Designing a minibinder against a Lactonifactor longoviformis protein

The target is a putative cell wall binding repeat-containing protein from Lactonifactor longoviformis. Every structure here is a computed model, and every outcome a prediction rather than a measurement.

Target sequence: MNSKTKKSFLYLILTIVLLFGSTENVSAEKLKTWVKTTDGWMLKQKNGEFVKDNWGDIYGRWYHFDSDGIMQLGWFQDKDGKVYLLTEAGMGMNWTYYEDNWYFMDEKGLIKTGWIYDDNAWFYLDKTGKMVNGWVYYKKNWYYLKKYGNMACDETIFLLGKEYLFDEDGAWIR

Starting binder: MKHYVTVLAKHQGKEQLVKIELTEEQYEIVQELKKEYPADSDQMRMYALALFHDDLRREFKRLRR

Predicted structure:
């Protein structure tokens, strides 16, 4: 019954090629430590104290914790009104996938809206920050965001048996 | 000598193996974590998410395309 017993196994396969010289034992008191509780995850700092009602970092990734020290997930608004998207991999930065939508945040974790240019292509984020696919009407012109979100430009697109021609700026011509 | 780790990543119900080339810093961290946590532990998962975020995001962005 091998298939029934494998479903929960997380495969972390390590390819080890020498250079194991490090022998220092590391305790929770020397490192930041993830602690799982029935209410969620807590982060124990190097000094042994848990992060509470604050930001904490590990490996350059930022997390936020409530007053009970539990890691928060989803949309979070700080005391200054700034909105962040918190994930199990930390504060969302750059392209972040959440609840079936793509979002884009700057390096401070702040959500972006409107047109953005990334990886040699234009993308459009609606007023809630969601990446748009399909037709967008903008400044009296129609634009088309392809399956992966990139804007059609300087090309012809086939949709439902019809051709659509776009100029260099992405505007639909005919 | 280069070091690698393979991570089983789950996204949108699909599992896939992501082979990550480790920086020297990442390699040292992984070696220390292995002393404390089994590869299939929840703790190791949390550490891996933080440690390999950029690597996983790049792979995820490629799949989005």
């Amino acid at each position: 019954m091998n298939s029934k017993t494998k479903k929960s196994f997380l495969y972390l396969i390590l390819t080890i090629v020498l250079l194991f010289g490090s022998t220092e034992n590391v305790s929770a008191e020397k490192l930041k430590t993830w602690v799982k509780t029935t209410d969620g995850w807590m982060l124990k700092q190097k000094n042994g104290e848990f992060v509470k009602d604050n930001w904490g970092d590990i490996y350059g990734r930022w997390y936020h914790f409530d007053s009970d020290g539990i890691m928060q997930l989803g949309w979070f608004q700080d005391k200054d009104g700034k909105v962040y998207l918190l994930t199990e991999a930390g504060m969302g930065m750059n392209w972040t996938y959440y609840e079936d939508n793509w979002y884009f945040m700057d390096e401070k974790g702040l959500i972006k809206t409107g047109w953005i240019y990334d990886d040699n292509a234009w993308f459009y984020l609606d007023k809630t920050g969601k990446m748009v696919n399909g037709w967008v009407y903008y400044k009296k012109n129609w634009y088309y965001l392809k399956k992966y979100g990139n804007m059609a430009c300087d090309e012809t697109i086939f949709l439902l048996g019809k051709e659509y021609l776009f100029d260099e700026d992405g505007a639909w011509i005919r | 000598m280069k070091h690698y780790v393979t991570v089983l990543a789950k996204h949108q119900g699909k599992e896939q193996l992501v082979k990550i080339e480790l920086t020297e810093e990442q390699y040292e961290i992984v070696q220390e974590l292995k002393k404390e946590y089994p590869a299939d532990s929840d703790q190791m998962r949390m550490y891996a998410l933080a440690l390999f975020h950029d690597d996983l995001r790049r792979e995820f962005k490629r799949l989005r395309r």

The 65-residue binder lays its second helix across the target. At one end, binder Met46 nestles against target Trp34, Trp41 and Met71. The middle crosses target Arg61, Glu88 and Ala89, and the basic tail reaches target Asp118 and Asp119. The binder's first strand pairs with the target around Tyr11 and Ile13. Below, substituted residues always belong to the binder, and their contact partners to the target.

Problem: What comes of changing aspartate 42 to proline, leucine 49 to lysine and alanine 50 to valine? In the second helix, Asp42 forms a salt bridge with Lys36, Leu49 touches Glu88 and Ala89, and Ala50 meets Tyr59 and Arg61.

Solution: The predicted effect is strongly negative, with no reliable binding mode. Proline may disturb the helix, but its effect is not isolated.

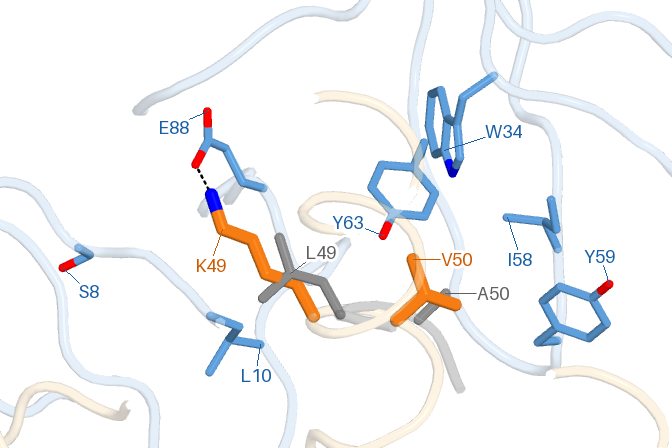
Alanine 50 to valine and leucine 49 to lysine near target Tyr59 and Glu88, with old side chains gray, new ones orange and target residues blue. Here and below, any dashes link polar atoms that lie close in one sampled model; the discussion ignores those that don't recur across predictions.

Problem: What about glutamine 12 to arginine, tyrosine 47 to tryptophan and arginine 65 to glutamine? Loop residue Gln12 touches Tyr97, Tyr47 hydrogen-bonds to Trp34's backbone, and Arg65 pairs with Asp119.

Solution: The effect is predicted to be negative, and the binder's placement becomes uncertain. Tryptophan might fit poorly where tyrosine sat.

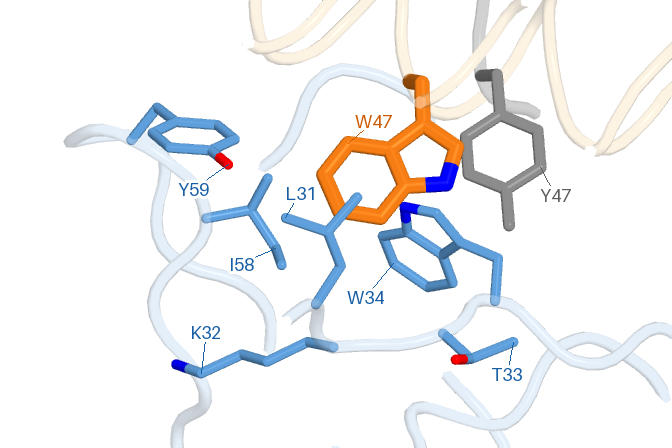
Tyrosine 47 to tryptophan beside target Trp34, Ile58 and Tyr59.

Problem: How do valine 5 to alanine and histidine 53 to glutamine fare? Strand residue Val5 touches Leu14, while mid-helix His53 hydrogen-bonds to Arg61.

Solution: The prediction is essentially unchanged. Ala5 loses contact, Gln53 rests against Arg61, and the shifted binder pairs its Asp54 with Arg61. Gains may offset losses, and the starting design stays.

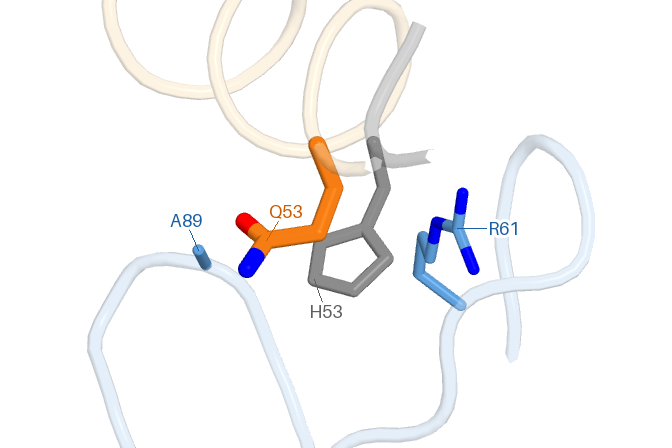
Histidine 53 to glutamine near target Arg61 and Ala89.

Problem: What follows from leucine 49 to arginine, alanine 50 to valine and aspartate 55 to tyrosine? Leu49 lies against Glu88 and Ala89, Ala50 against Tyr59 and Arg61, and Asp55 has no regular partner.

Solution: The predicted effect is strongly positive, and this becomes the best design so far. The binder shifts, Arg49 lies against Trp41 and forms a salt bridge with Glu88, and Val50 meets Arg61 and Ala89. Tyr55 stays unengaged. Arginine plausibly suits an acid beside an aromatic ring, though no substitution earns sole credit.

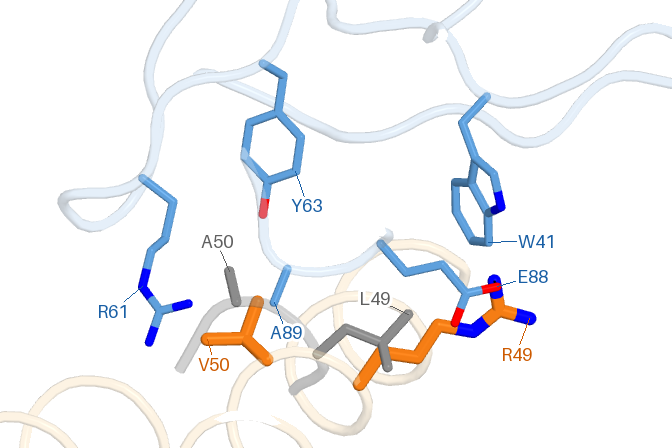
Leucine 49 to arginine and alanine 50 to valine near target Trp41, Arg61 and Glu88.

Problem: On this new background, what do glutamine 43 to serine, arginine 49 to proline and histidine 53 to glutamine do? Gln43 touches Thr33 and Trp34, Arg49 pairs with Glu88, and His53 touches Ala89.

Solution: The predicted effect is neutral, so none is kept. Ser43 retains a hydrogen bond to Trp34's backbone. Gln53 gains one to Tyr97's backbone, perhaps compensating for the lost salt bridge.

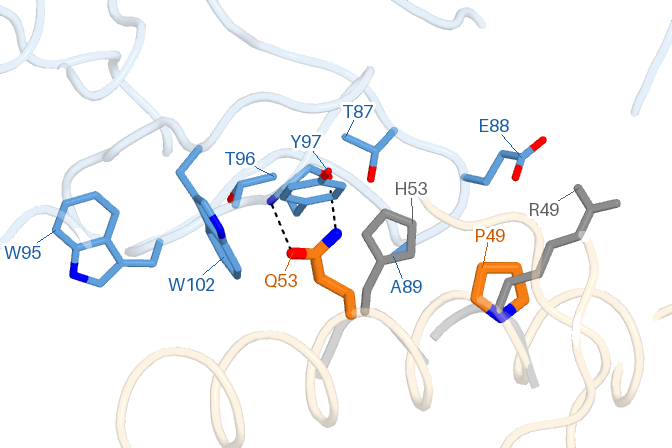
Histidine 53 to glutamine and arginine 49 to proline near target Glu88 and Tyr97.

Problem: What if arginine 49 to proline comes with glutamine 12 to lysine and glutamate 32 to lysine? Arg49 pairs with Glu88, Gln12 hydrogen-bonds to Tyr97, and first-helix Glu32 makes no lasting contact.

Solution: This candidate has a strongly negative predicted effect and cannot be placed reliably. Proline removes the charge and may strain the helix, this time without glutamine 53 to compensate.

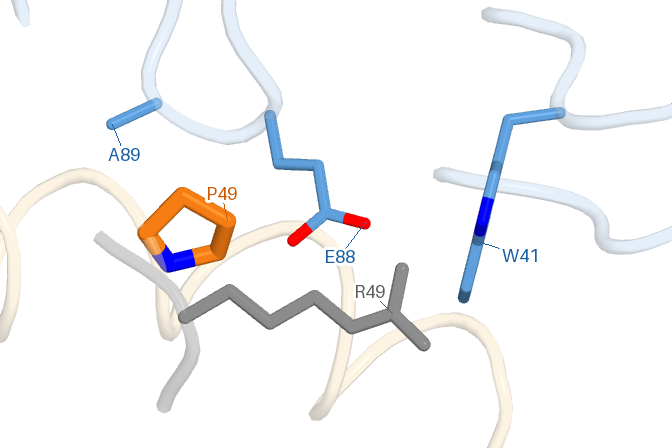
Arginine 49 to proline, overlaid on the earlier pose near target Trp41 and Glu88.

Problem: How about lysine 35 to serine, methionine 46 to phenylalanine and arginine 57 to methionine? Lys35 lacks a partner, Met46 sits against Trp34, Trp41 and Met71, and Arg57 hydrogen-bonds to the backbone at Met93 and Trp95.

Solution: Little changes in the prediction, and the candidate is set aside. Phe46 keeps methionine's neighbors and adds Tyr63, suggesting room for a ring. Met57 leans on Trp95 without the hydrogen bonds.

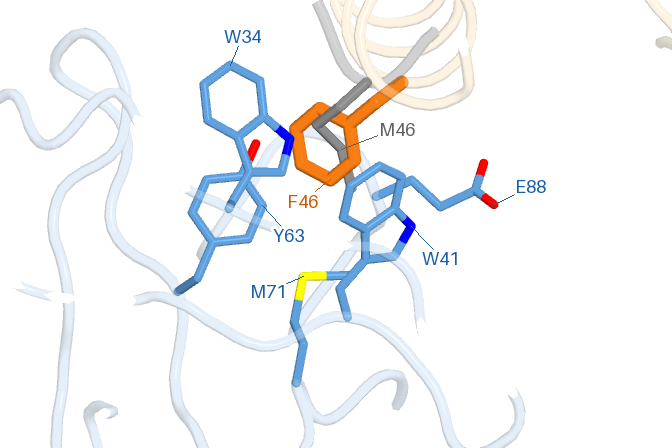
Methionine 46 to phenylalanine among target Trp34, Trp41, Tyr63 and Met71.

Problem: What happens with arginine 49 to valine, arginine 57 to glutamate and lysine 61 to glutamine? These helix residues engage, respectively, Glu88, the backbone at Met93 and Trp95, and Asn94.

Solution: The predicted effect is strongly negative, and no dependable complex emerges. Removing so much positive charge probably works against a surface bearing target Glu88, Asp118 and Asp119.

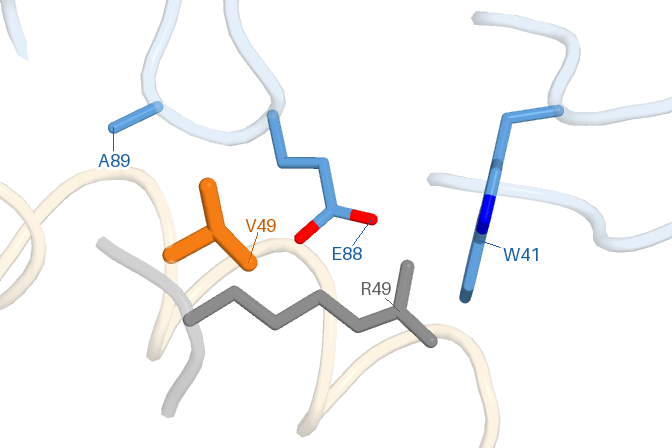
Arginine 49 to valine, overlaid on the earlier pose near target Trp41 and Glu88.

Problem: What do leucine 56 to lysine and phenylalanine 60 to leucine bring? Late in the second helix, Leu56 touches Tyr97, and Phe60 sits among Trp95, Trp102, Met131 and Tyr148.

Solution: The predicted effect is neutral, and neither is adopted. Lys56 lies along Tyr97 and Trp102, while Leu60 keeps the aromatic partners but loses Met131. Their hydrocarbon portions apparently cover these rings adequately.

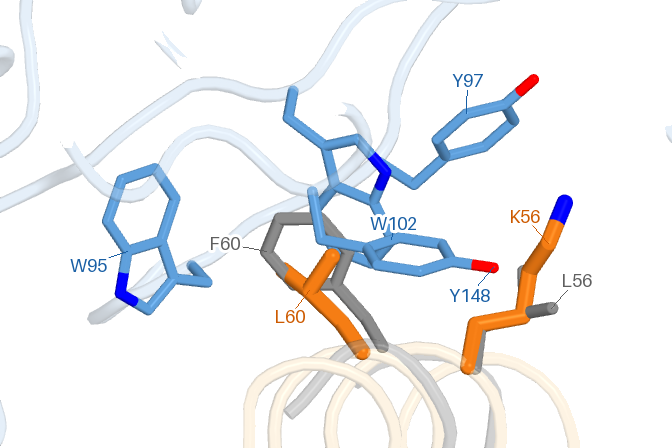
Phenylalanine 60 to leucine and leucine 56 to lysine near target Trp95, Tyr97 and Trp102.

Problem: What about glutamate 36 to arginine, tyrosine 37 to histidine and arginine 64 to glutamate? Glu36 is unengaged, Tyr37 grazes Leu31 and Thr33, and tail residue Arg64 pairs with Asp118 and Asp119.

Solution: The prediction stays about level, leaving the best design so far in place. Arg36 reaches Val26 and Leu31, His37 sits free, and Glu64 touches Phe123 and Tyr148. Binder Lys61 takes over Asp118, possibly cushioning the charge reversal.

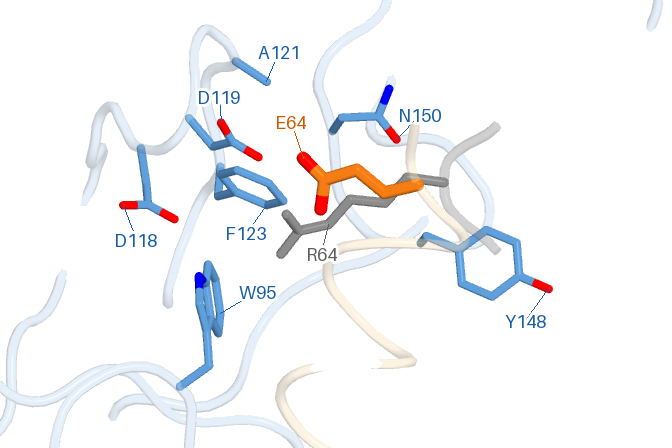
Arginine 64 to glutamate near target Asp118, Asp119, Phe123 and Tyr148.

Problem: What if arginine 64 to glutamate accompanies phenylalanine 60 to tryptophan? Arg64 holds Asp118 and Asp119, and Phe60 occupies the hydrophobic patch around Trp95.

Solution: Here the predicted effect is negative. Trp60 keeps the same partners, Glu64 loses the salt bridges, and binder Lys61 again picks up Asp118. The larger ring may fit less well, but the contacts do not settle the cause.

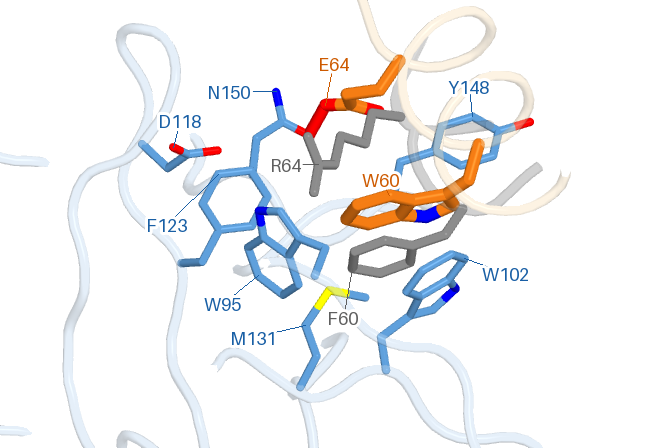
Phenylalanine 60 to tryptophan and arginine 64 to glutamate near target Trp95, Trp102 and Tyr148.

Problem: How do histidine 53 to glutamine and arginine 64 to proline fare? His53 touches Ala89, while Arg64 meets Asp118, Asp119, Phe123 and Asn150.

Solution: The predicted effect is positive, and both substitutions join the best design so far. Gln53 adds Thr96 and Tyr97, hydrogen-bonding to the latter's backbone, and Pro64 rests on Tyr148. In the shifted pose, binder Lys61 pairs with Asp118 and binder Arg65 reaches Phe123 and Asn150. Earlier candidates with Gln53 were neutral, so the gain may depend on the combination.

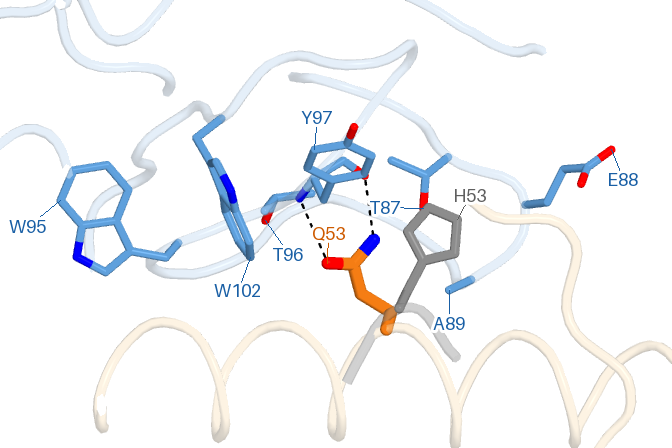
Histidine 53 to glutamine beside target Ala89, Thr96 and Tyr97.

Problem: What follows from isoleucine 29 to valine, aspartate 42 to serine and arginine 57 to threonine? First-helix Ile29 touches Tyr59, Asp42 touches Trp41, and Arg57 spans Met93 to Trp95.

Solution: No real change is predicted, and nothing carries forward. Val29 and Ser42 keep those partners, and Thr57 still hydrogen-bonds to Trp95's backbone, which may explain why smaller residues suffice.

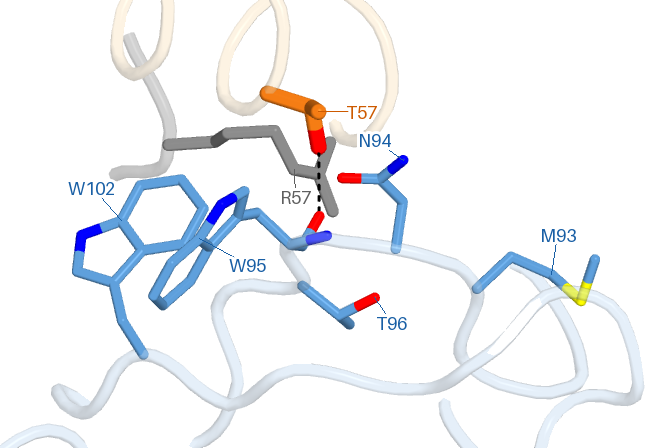
Arginine 57 to threonine near target Met93, Asn94 and Trp95.

Problem: What comes of histidine 11 to valine, leucine 33 to lysine and proline 64 to leucine? Strand residue His11 touches Tyr97, first-helix Leu33 touches Tyr59, and Pro64 touches Tyr148.

Solution: A strongly negative effect is predicted, even though Leu64 adds Phe123 and Asn150 and Lys33 hydrogen-bonds to Tyr59. Val11 and binder Gln53 stop packing against Tyr97, and binder Ile29 leaves Tyr59. Poorer coverage of these tyrosines may be responsible.

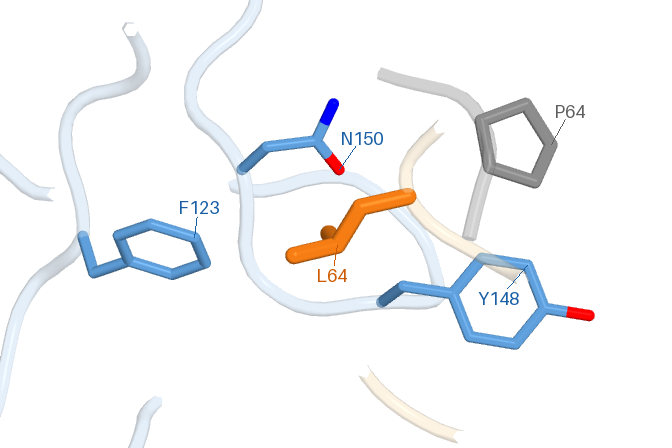
Proline 64 to leucine near target Phe123, Tyr148 and Asn150.

Problem: What about tyrosine 47 to phenylalanine, leucine 63 to lysine and arginine 65 to glutamate? Tyr47 meets Tyr59, and in the tail Leu63 meets Tyr148 while Arg65 covers Phe123 and Asn150.

Solution: The predicted effect is negative. Phe47 and Lys63 keep their partners, but Glu65 disengages, perhaps because an acid is unwelcome near the target's aspartates.

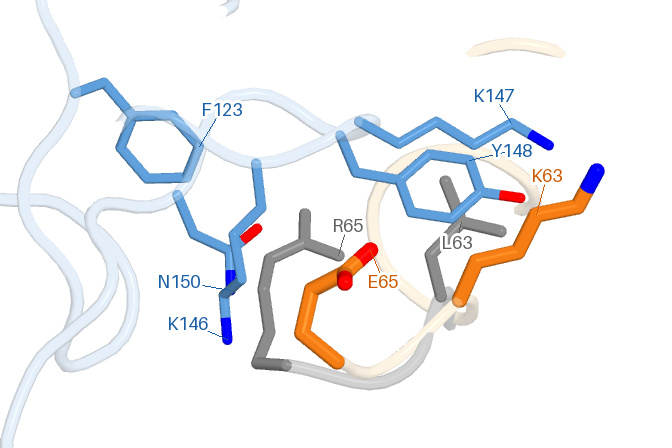
Arginine 65 to glutamate and leucine 63 to lysine near target Phe123 and Tyr148.

Problem: What do aspartate 42 to serine, arginine 45 to tyrosine and leucine 56 to glutamine do? Asp42 touches Trp41, Arg45 is now unengaged, and Leu56 covers Tyr97 and Trp102.

Solution: The predicted effect is neutral, and the candidate is not kept. Tyr45 joins Ser42 on Trp41, Gln56 only brushes the rings, and binder Gln53 switches its hydrogen bonding to Arg61 and Thr87. These trades seem to balance.

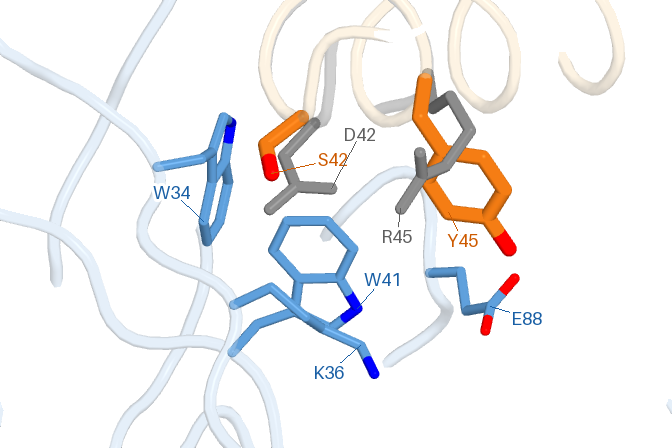
Aspartate 42 to serine and arginine 45 to tyrosine near target Lys36 and Trp41.

Problem: How do glutamate 36 to glutamine, leucine 63 to isoleucine and arginine 65 to glutamine fare? Glu36 now touches Leu31, Leu63 meets Tyr148, and Arg65 lies over Phe123 and Asn150.

Solution: The effect is predicted to be strongly negative. Ile63 keeps Tyr148, but the binder shifts, Gln36 just grazes Leu31, and Gln65 skims Lys146 and Asn150. A looser tail may contribute, though the contacts hardly explain so large a drop.

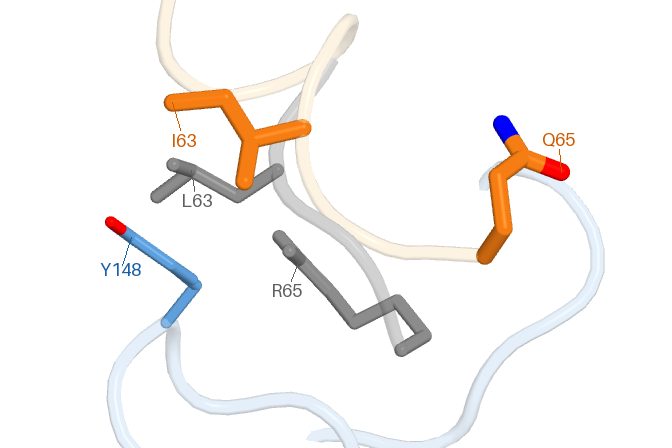
Arginine 65 to glutamine and leucine 63 to isoleucine near target Tyr148.

Problem: What happens with valine 50 to alanine, arginine 57 to glycine and phenylalanine 60 to leucine? Val50 touches Arg61 and Ala89, Arg57 spans Met93 to Trp95, and Phe60 meets Trp95, Trp102 and Met131.

Solution: The predicted effect is strongly negative. Ala50 loses Ala89, Gly57 loses the hydrogen bonds, and Leu60 trades Met131 for Tyr148. Leu60, Met57 and Thr57 appeared in neutral candidates, so glycine's flexibility or the combined loss of bulk are likelier causes.

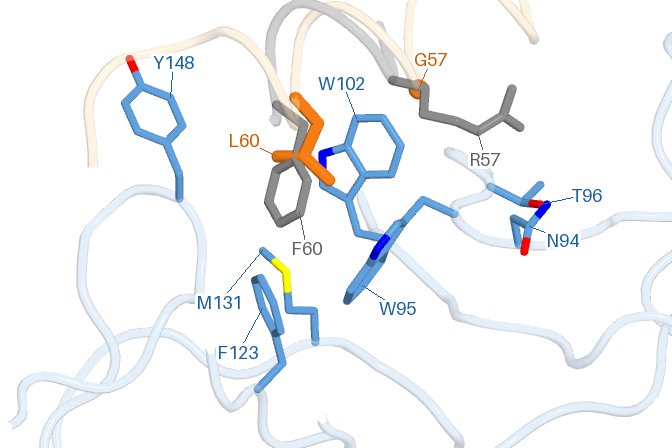
Phenylalanine 60 to leucine and arginine 57 to glycine near target Trp95, Trp102 and Met131.

The best design overall carries leucine 49 to arginine, alanine 50 to valine, histidine 53 to glutamine, aspartate 55 to tyrosine and arginine 64 to proline. It is predicted to be far better than the start, with a confidently modeled interface.

Final binder: MKHYVTVLAKHQGKEQLVKIELTEEQYEIVQELKKEYPADSDQMRMYARVLFQDYLRREFKRLPR

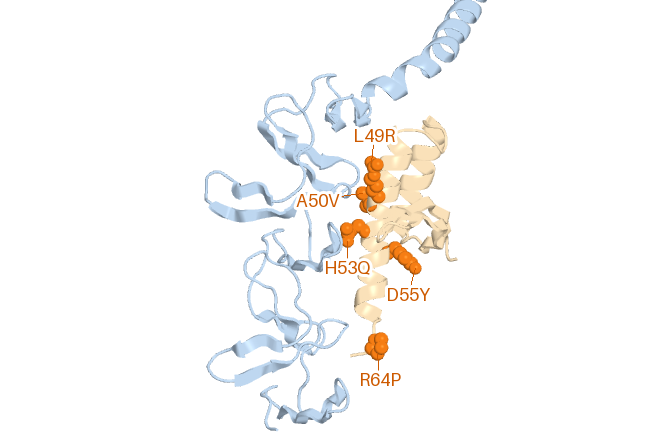
The final complex, with the target pale blue, the binder pale orange and the substituted side chains as orange spheres.

The predictions favor a helix that covers the target's aromatic patches with hydrophobic side chains: methionine or phenylalanine at binder position 46 against Trp34 and Trp41, and phenylalanine or leucine at 60 against Trp95 and Trp102. Between them, they favor arginine 49 for Glu88, valine 50 for Arg61 and Ala89, glutamine 53 for Tyr97's backbone, and a side chain at 57 that reaches Trp95. Binder positions 29, 33 and 47 supply nonpolar cover for Tyr59. Toward the tail, the preferred set is lysine 61 for Asp118, proline 64 for Tyr148 and arginine 65 for Phe123.

Because the substitutions came in groups, the cautions are tentative. The predictions disfavor stripping positive charge from the second helix, placing glycine at 57, enlarging 47 or 60 to tryptophan, and replacing arginine 65.